# Side-chain replacements in a minibinder against FliW

FliW is a bacterial flagellar assembly factor. The site considered here spans several of its strands, the loops around them and short helical segments, and it mixes hydrophobic patches with charged side chains.

Target sequence: MKITTSRFGEITVAEEDIIRMTEPLLGFPDLKQYVLRDHSDDTPFKWLQSLDDTTLAFVVLDPVLFKPDYAVRLSRSDVEDLQLESEESAQVYTIVVVPQDPKKMTANLQAPLVLNTRNNIAKQVVLNDPQYPIKYPVFGE

The binder was a 75-residue miniprotein with a short N-terminal strand and three helices.

Starting sequence: MIVNEDHPRTYLRYFAKLSKRSGRVFRTPQDVVDHILEMLEKYVGEFSDEGVSRAAELWDFYFELYLRGEYRPGR

Predicted starting complex, target first:
């Protein structure tokens, strides 16, 4: 599949690399399919590029890298929706907001994105515990 | 099911991958956080692009509305 993106120009996406959301992200009801793109070899950041709106991408980061004790409790329905066979197939990402001052970057720890790496089904999981901040200051401030 | 319940093993796996790609040695979690900041500063224009920042801010906005019961997906 070939698509023209505003940010990356023309990209080729293999069918097996297409990420399919179980439900659209909140606020983006028409966006169901994405692809992850590495930013570069030396960064842990990835682009979550929409295949339904080629002008839209999110920056995502695995929260374990900046919050090693971060864990996601999946409900039975979450596990069923993702078709997860084990936790080893589950990859967690957070969407981050990167303002002009990079030291002010935040991550939403209350609504992680969980991806089943075996089938590329993904779900936005809303954690019910209010101790999870919506704008977690990744660099402490 | 609890994802990342084995925090030390998951942590070490990602640091080993990042160390291999960057050629750096990470001894503490702060070393990784410092590396992330260095990479953001190196690529500042790419990650703080207006379109990227607005998409993430819009997502946060709708998520906050959802938590308050003021927005329901699928309507």
């Amino acid at each position: 599949m070939k698509i023209t993106t505003s940010r990356f120009g023309e990209i080729t996406v293999a069918e097996e690399d297409i990420i399919r959301m179980t439900e659209p992200l909140l606020g983006f009801p028409d966006l169901k399919q994405y692809v992850l793109r590495d930013h570069s070899d030396d960064t842990p950041f990835k682009w979550l590029q929409s295949l339904d709106d080629t002008t839209l991408a999110f920056v995502v980061l695995d929260p374990v890298l900046f919050k090693p004790d971060y864990a996601v409790r999946l409900s039975r329905s979450d596990v069923e929706d993702l078709q997860l066979e084990s936790e080893e197939s589950a990859q967690v990402y957070t969407i981050v907001v990167v303002p002009q001052d990079p030291k002010k970057m935040t991550a939403n720890l209350q609504a992680p994105l969980v991806l089943n790496t075996r089938n590329n089904i993904a779900k936005q999981v809303v954690l019910n515990d209010p101790q999870y901040p919506i704008k977690y200051p990744v660099f402490g401030e | 099911m609890i994802v990342n319940e084995d925090h030390p093993r998951t942590y070490l796996r990602y640091f080993a991958k990042l160390s291999k790609r960057s050629g750096r040695v990470f001894r503490t979690p702060q070393d990784v956080v410092d590396h992330i900041l260095e990479m953001l500063e190196k690529y500042v224009g790419e990650f703080s692009d207006e379109g990227v920042s607005r998409a993430a801010e819009l997502w946060d906005f709708y998520f906050e509305l959802y938590l308050r019961g003021e927005y329901r997906p699928g309507r």

All structures and changes in binding described here came from computation, not measurement. Each variant was built on the best design so far, called the parent, and every replacement was in the binder.

## Helices 2 and 3 and their surroundings

Lys42His + Ala55Thr + Asp60Gly was predicted to bind about as well as its parent, the starting design. In helix 2, His42 gave up the lysine's salt bridge to target Asp42, which paired with binder Arg21 instead. In helix 3, Thr55 kept the alanine's contacts with FliW Leu56 and Phe58 and added Phe28, while Gly60 removed a side chain that had only grazed the target. Small gains and losses may have cancelled, and the parent was kept.

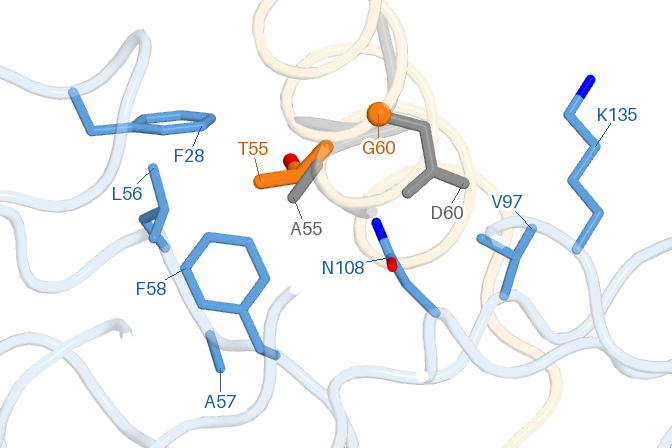
Ala55Thr and Asp60Gly near FliW Phe28, Leu56, Phe58, Asn108 and Lys135, with old side chains in gray, new ones in orange and target residues in blue. Here and below, any dashes link polar atoms that lie close in one sampled model; only those that persist from model to model count as bonds in the text.

The Ile36Gln + Glu46Asp + Ala55Met replacements reduced predicted affinity. In the parent, Ile36 lay against target Phe45, Leu61 and Phe139, Glu46 hydrogen-bonded to target His39, and Ala55 sat against target Leu56 and Phe58. The variant could not be placed reliably on FliW, so its contacts were unknown. An amide in a hydrophobic patch, a shorter acid or crowding at position 55 could each have contributed.

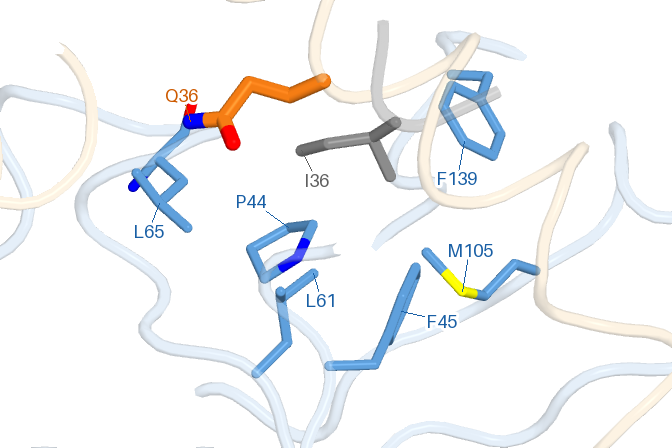
Ile36Gln, laid onto the parent's pose, among FliW Phe45, Leu61, Leu65 and Phe139.

Introducing Leu37Pro + Tyr43Gln + Phe47Arg brought a decline in modelled binding, again without a trustworthy bound structure. All three positions lay in helix 2. Leu37 had touched target Pro102, Lys103 and Phe139; Tyr43 had met target His39, Asp42 and Thr43; and Phe47 had nestled among target His39, Phe45, Trp47, Val59 and Val98. Proline tends to break helices and arginine is costly to bury, but the three effects could not be separated.

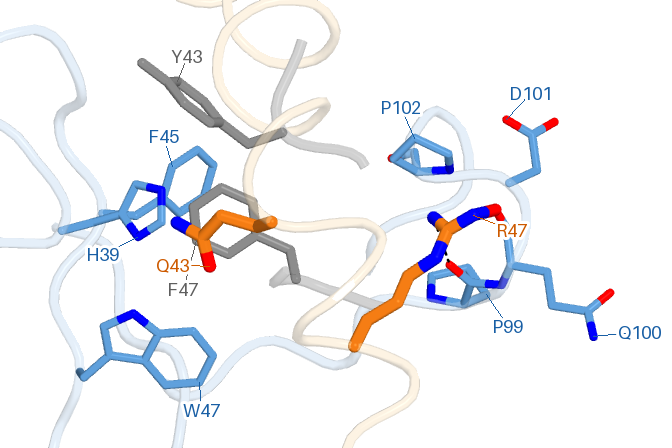
Phe47Arg and Tyr43Gln, with FliW His39, Phe45, Trp47 and Pro102.

Tyr14Glu + Met39Gln + Phe63Val was computed to be affinity-enhancing, by a large margin. In helix 1, Tyr14 had hydrogen-bonded to target Asp62 and Gln91, whereas Glu14 rested on target Val64, close to the like charge of Asp62. Gln39 kept the methionine's contacts with target Asp42 and Thr43, a polar loop that may suit an amide better. Phe63 had reached FliW Leu26, Asn108, Gln110, Ala111, Val126 and Ile134, of which valine retained only Ala111 and Ile134.

Elsewhere, binder Arg21 gained a salt bridge to target Asp38, and binder Glu5 no longer sat near the like charge of target Glu87. Removing bulk may have let the helices settle differently, but the contacts did not readily explain so large a gain, and no single replacement could be credited. This variant became the parent.

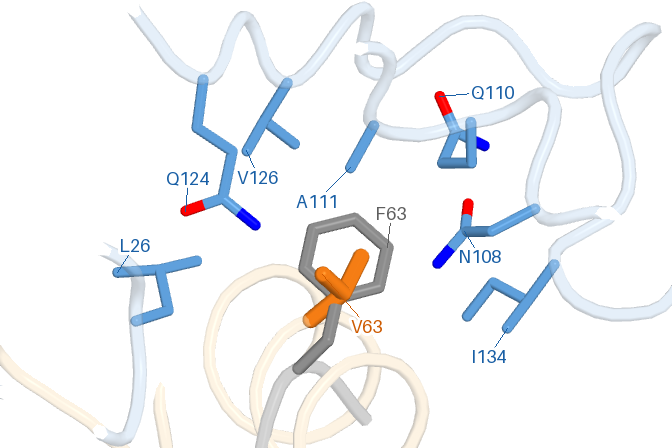
Phe63Val among FliW Leu26, Asn108, Ala111, Val126 and Ile134.

Against that parent, Tyr43Ser + Asp60Val + Leu67Tyr was predicted to be weaker. Ser43 hydrogen-bonded to target His39 but lacked the tyrosine's contacts with target Ser40 and Thr43. Asp60 had by now acquired a hydrogen bond to target Asn108 and a salt bridge to target Lys135, whereas valine merely leaned on that lysine. Tyr67 kept only Gln110 of the leucine's FliW partners, losing Val126 and Asn128. Any of these losses might have mattered.

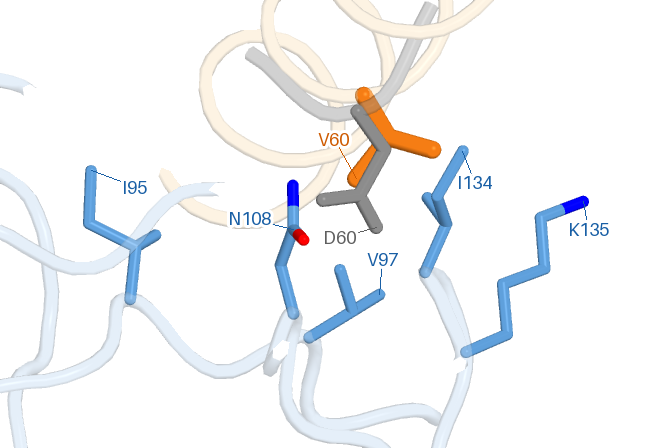
Asp60Val beside FliW Asn108, Ile134 and Lys135.

## The N-terminal strand and the helical face

The Ile2Leu replacement was neutral for predicted affinity and was not carried forward. Both isomers lay against target Arg73. The binder strand paired with FliW through backbone hydrogen bonds from residues 1 and 3, which probably made the branching of the side chain between them unimportant.

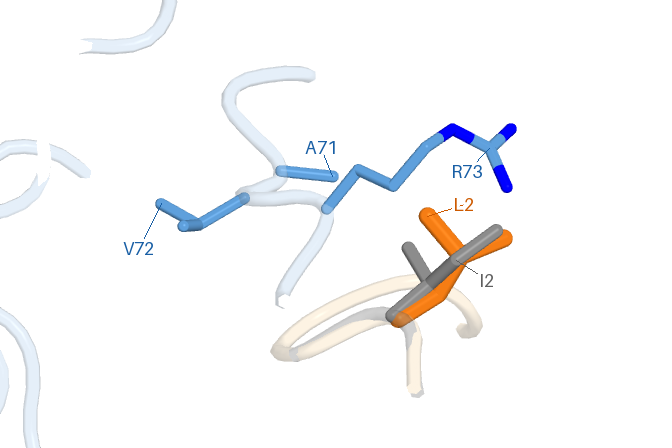
Ile2Leu alongside FliW Ala71, Val72 and Arg73.

Introducing Ile36Thr produced no real shift in modelled binding, and the parent stayed. The threonine, in helix 2, still touched target Phe45 and Phe139, and it exchanged target Leu65 for Pro44. Being β-branched like isoleucine, it apparently preserved enough of the shape and nonpolar surface.

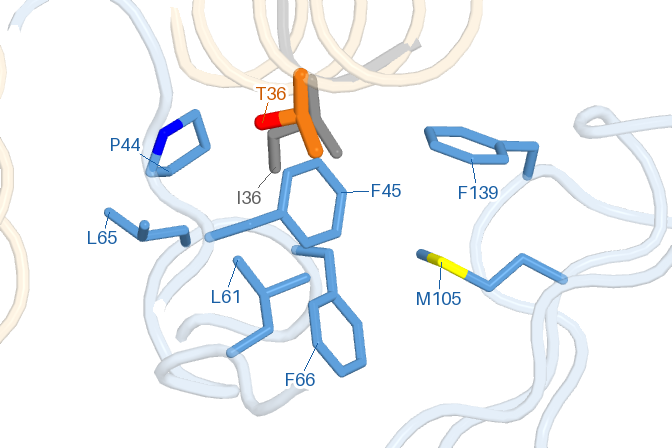
Ile36Thr among FliW Pro44, Phe45, Leu65 and Phe139.

Trp59Asn was classed as affinity-enhancing in the prediction. The tryptophan, in the middle of helix 3, had pressed against target Leu25, Phe58, Ile95 and Gln124. Asparagine instead made hydrogen bonds to target Gln124 and the backbone of target Leu26, while binder Ala55 and Val63 gained contacts with FliW Phe28 and Leu26, respectively. The likely reading is that a short amide satisfied polar groups in this pocket and let its neighbours approach. Asn59 was carried forward.

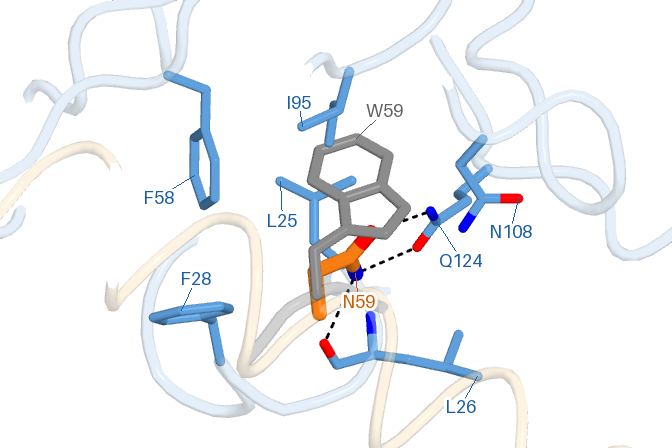
Trp59Asn among FliW Leu25, Leu26, Phe58, Ile95 and Gln124.

## Helix 1 and the chain ends

Glu14Asp and the new parent were predicted to be equivalent, so glutamate stayed. The shorter acid lost contact with target Val64 and remained near target Asp62. That particular contact with Val64 therefore seemed to contribute little.

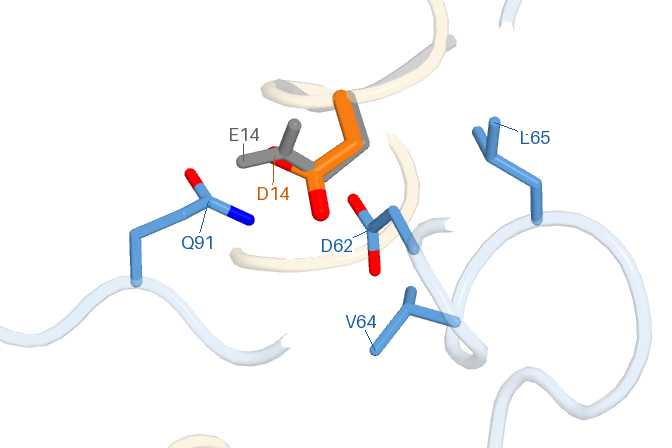
Glu14Asp near FliW Asp62, Val64, Leu65 and Gln91.

The Met1Ile + Arg21Gln + Tyr71Asn replacements lowered computed affinity. Ile1 kept the backbone hydrogen bond to target Leu74 and the contacts with target Val79 and Glu87, but it no longer reached FliW Leu84 and Ser86. Gln21 lay along target Asp41 to Thr43, without the arginine's salt bridge to Asp38. In the C-terminal loop, Asn71 lost the tyrosine's hold on target Leu26. Because separate regions each gave something up, the cause remained ambiguous.

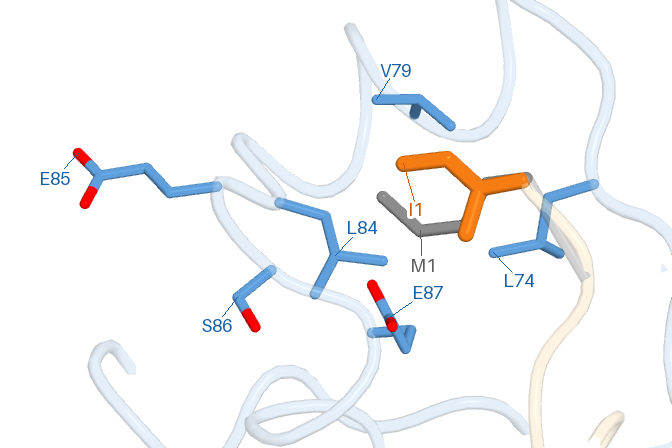
Met1Ile with FliW Leu74, Val79, Leu84, Ser86 and Glu87.

Introducing Phe15Val gave an improvement in predicted binding. Both side chains, in helix 1, only brushed target Leu65, so the contacts did not explain the result. An effect on the binder's own packing was possible but untested. The variant became the parent.

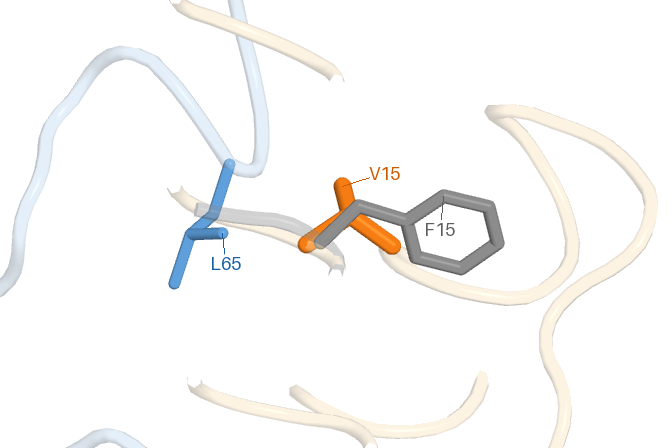
Phe15Val near FliW Leu65.

Tyr11Arg came out as affinity-reducing in the model. The tyrosine, one turn earlier in helix 1, had covered target Val64 and Pro68. Arginine kept only Pro68, and neighbouring binder Thr10 also lost contact with Val64. A flat ring probably suited this nonpolar patch better than a flexible, charged chain.

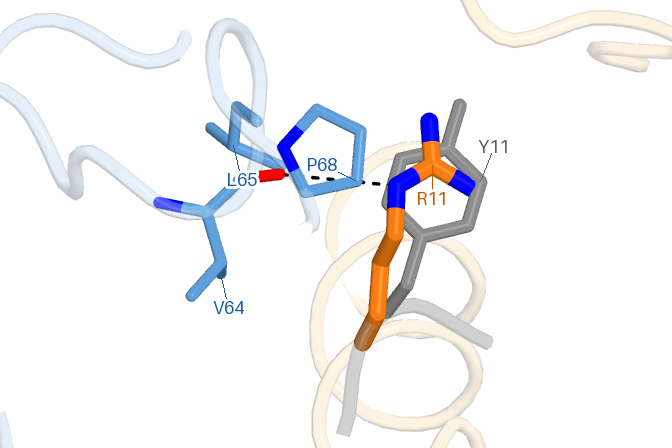
Tyr11Arg beside FliW Val64, Leu65 and Pro68.

Compared with the parent, Met1Phe was predicted to bind more weakly. Phenylalanine retained the backbone hydrogen bond and all of the methionine's partners, FliW Val79, Leu84, Ser86 and Glu87, and it added packing against target Leu74. The contacts thus offered no explanation, although a flexible, unbranched side chain may simply have fitted this recess with less strain.

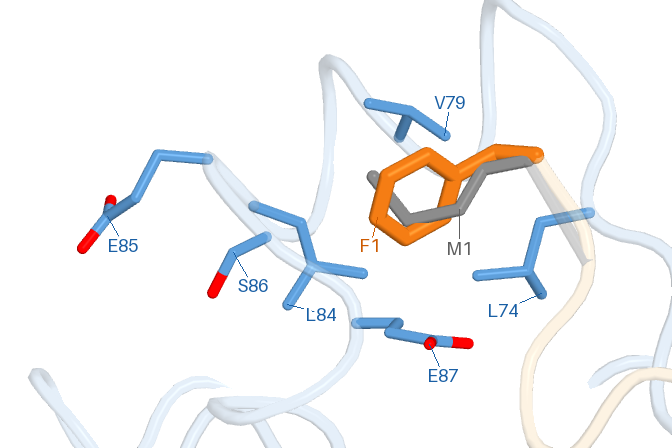
Met1Phe among FliW Leu74, Val79, Leu84, Ser86 and Glu87.

## Where helices 2 and 3 meet the target's loops

The Leu67Ala replacement left expected affinity about the same and was not adopted. Leucine, at the end of helix 3, had touched target Gln110, Val126 and Asn128, while alanine scarcely reached Gln110. Packing on this partly polar surface appeared to be dispensable.

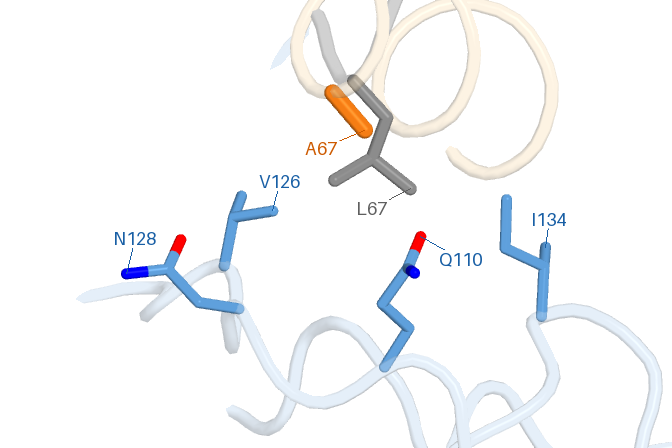
Leu67Ala near FliW Gln110, Val126 and Asn128.

Putting in Asp60Thr brought no appreciable change in computed binding, and aspartate was retained. Threonine rested against target Ile134 and Lys135, without the hydrogen bond to target Asn108 or the salt bridge to Lys135. Binder Glu57 also lost its bridge to that lysine. Such pairs may have been worth little, since water competes well for charged groups.

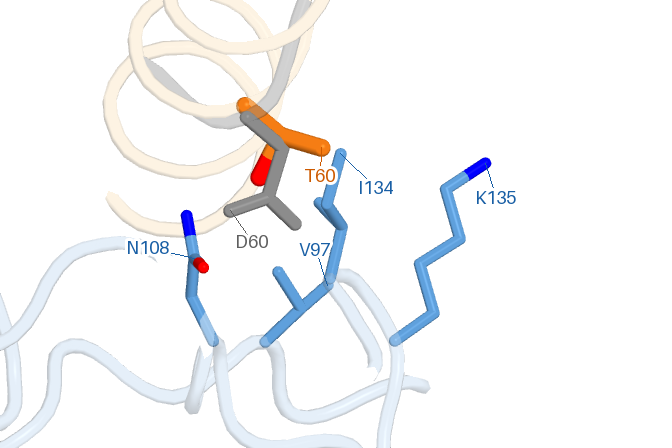
Asp60Thr with FliW Val97, Asn108, Ile134 and Lys135.

Val44Tyr was predicted to be affinity-neutral. Valine, in helix 2, had touched only target Pro102. Tyrosine also reached FliW Val98 and Gln100 and hydrogen-bonded to the backbone of Pro99 and Gln100 in the same loop. However, binder Phe47 and Ser48 lost contact with target Val98, so the ring may have traded one set of interactions for another. The parent stood.

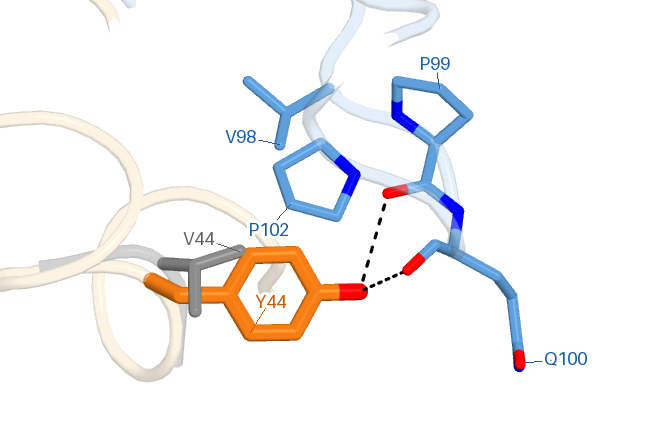
Val44Tyr against FliW Val98, Pro99, Gln100 and Pro102.

Asp49Glu was modelled as equivalent to the parent and was not kept. From the loop between helices 2 and 3, either acid formed a salt bridge with target Arg7, suggesting that this pairing could accommodate an extra methylene.

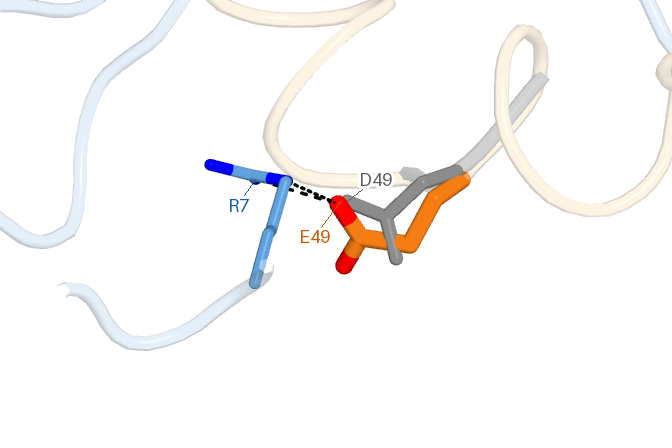
Asp49Glu facing FliW Arg7.

## The whole interface

The best design carried Tyr14Glu + Phe15Val + Met39Gln + Trp59Asn + Phe63Val. It was predicted to bind far better than the start, and its interface was modelled with confidence.

Final sequence: MIVNEDHPRTYLREVAKLSKRSGRVFRTPQDVVDHILEQLEKYVGEFSDEGVSRAAELNDFYVELYLRGEYRPGR

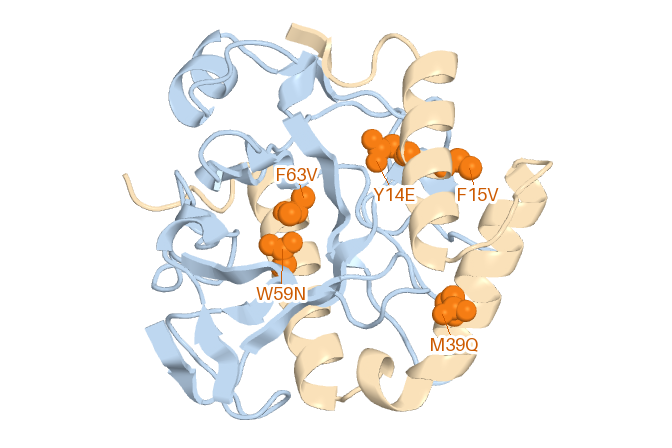
The final complex, with FliW in pale blue, the binder in pale orange and the side chains that differ from the start as orange spheres.

The predictions favored a binder whose N-terminal strand paired with the backbone of FliW Val72 and Leu74, with a flexible methionine at position 1 and a tyrosine ring at position 11 over target Val64 and Pro68. Helix 2 presented hydrophobic Ile36, Leu40 and Phe47 to the patch around target Phe45, Val98 and Phe139, with Tyr43 beside target His39. Threonine was tolerated at 36, but the case for 40, 43 and 47 was less direct, since none was changed alone.

Smaller side chains were favored at two binder positions tested singly: valine at 15 and a hydrogen-bonding asparagine at 59. Glu14, Gln39 and Val63 were favored as a set. Positions 2, 14, 44, 49, 60 and 67 each accepted an alternative with little predicted effect.

The predictions argued against phenylalanine at 1, arginine at 11 and a return to the large rings at 15 and 59. Less certainly, because other replacements came with them, they disfavored proline within helix 2 and glutamine or arginine on its hydrophobic face. Overall, they favored side chains whose size and polarity matched the local FliW surface over those that simply touched more of it.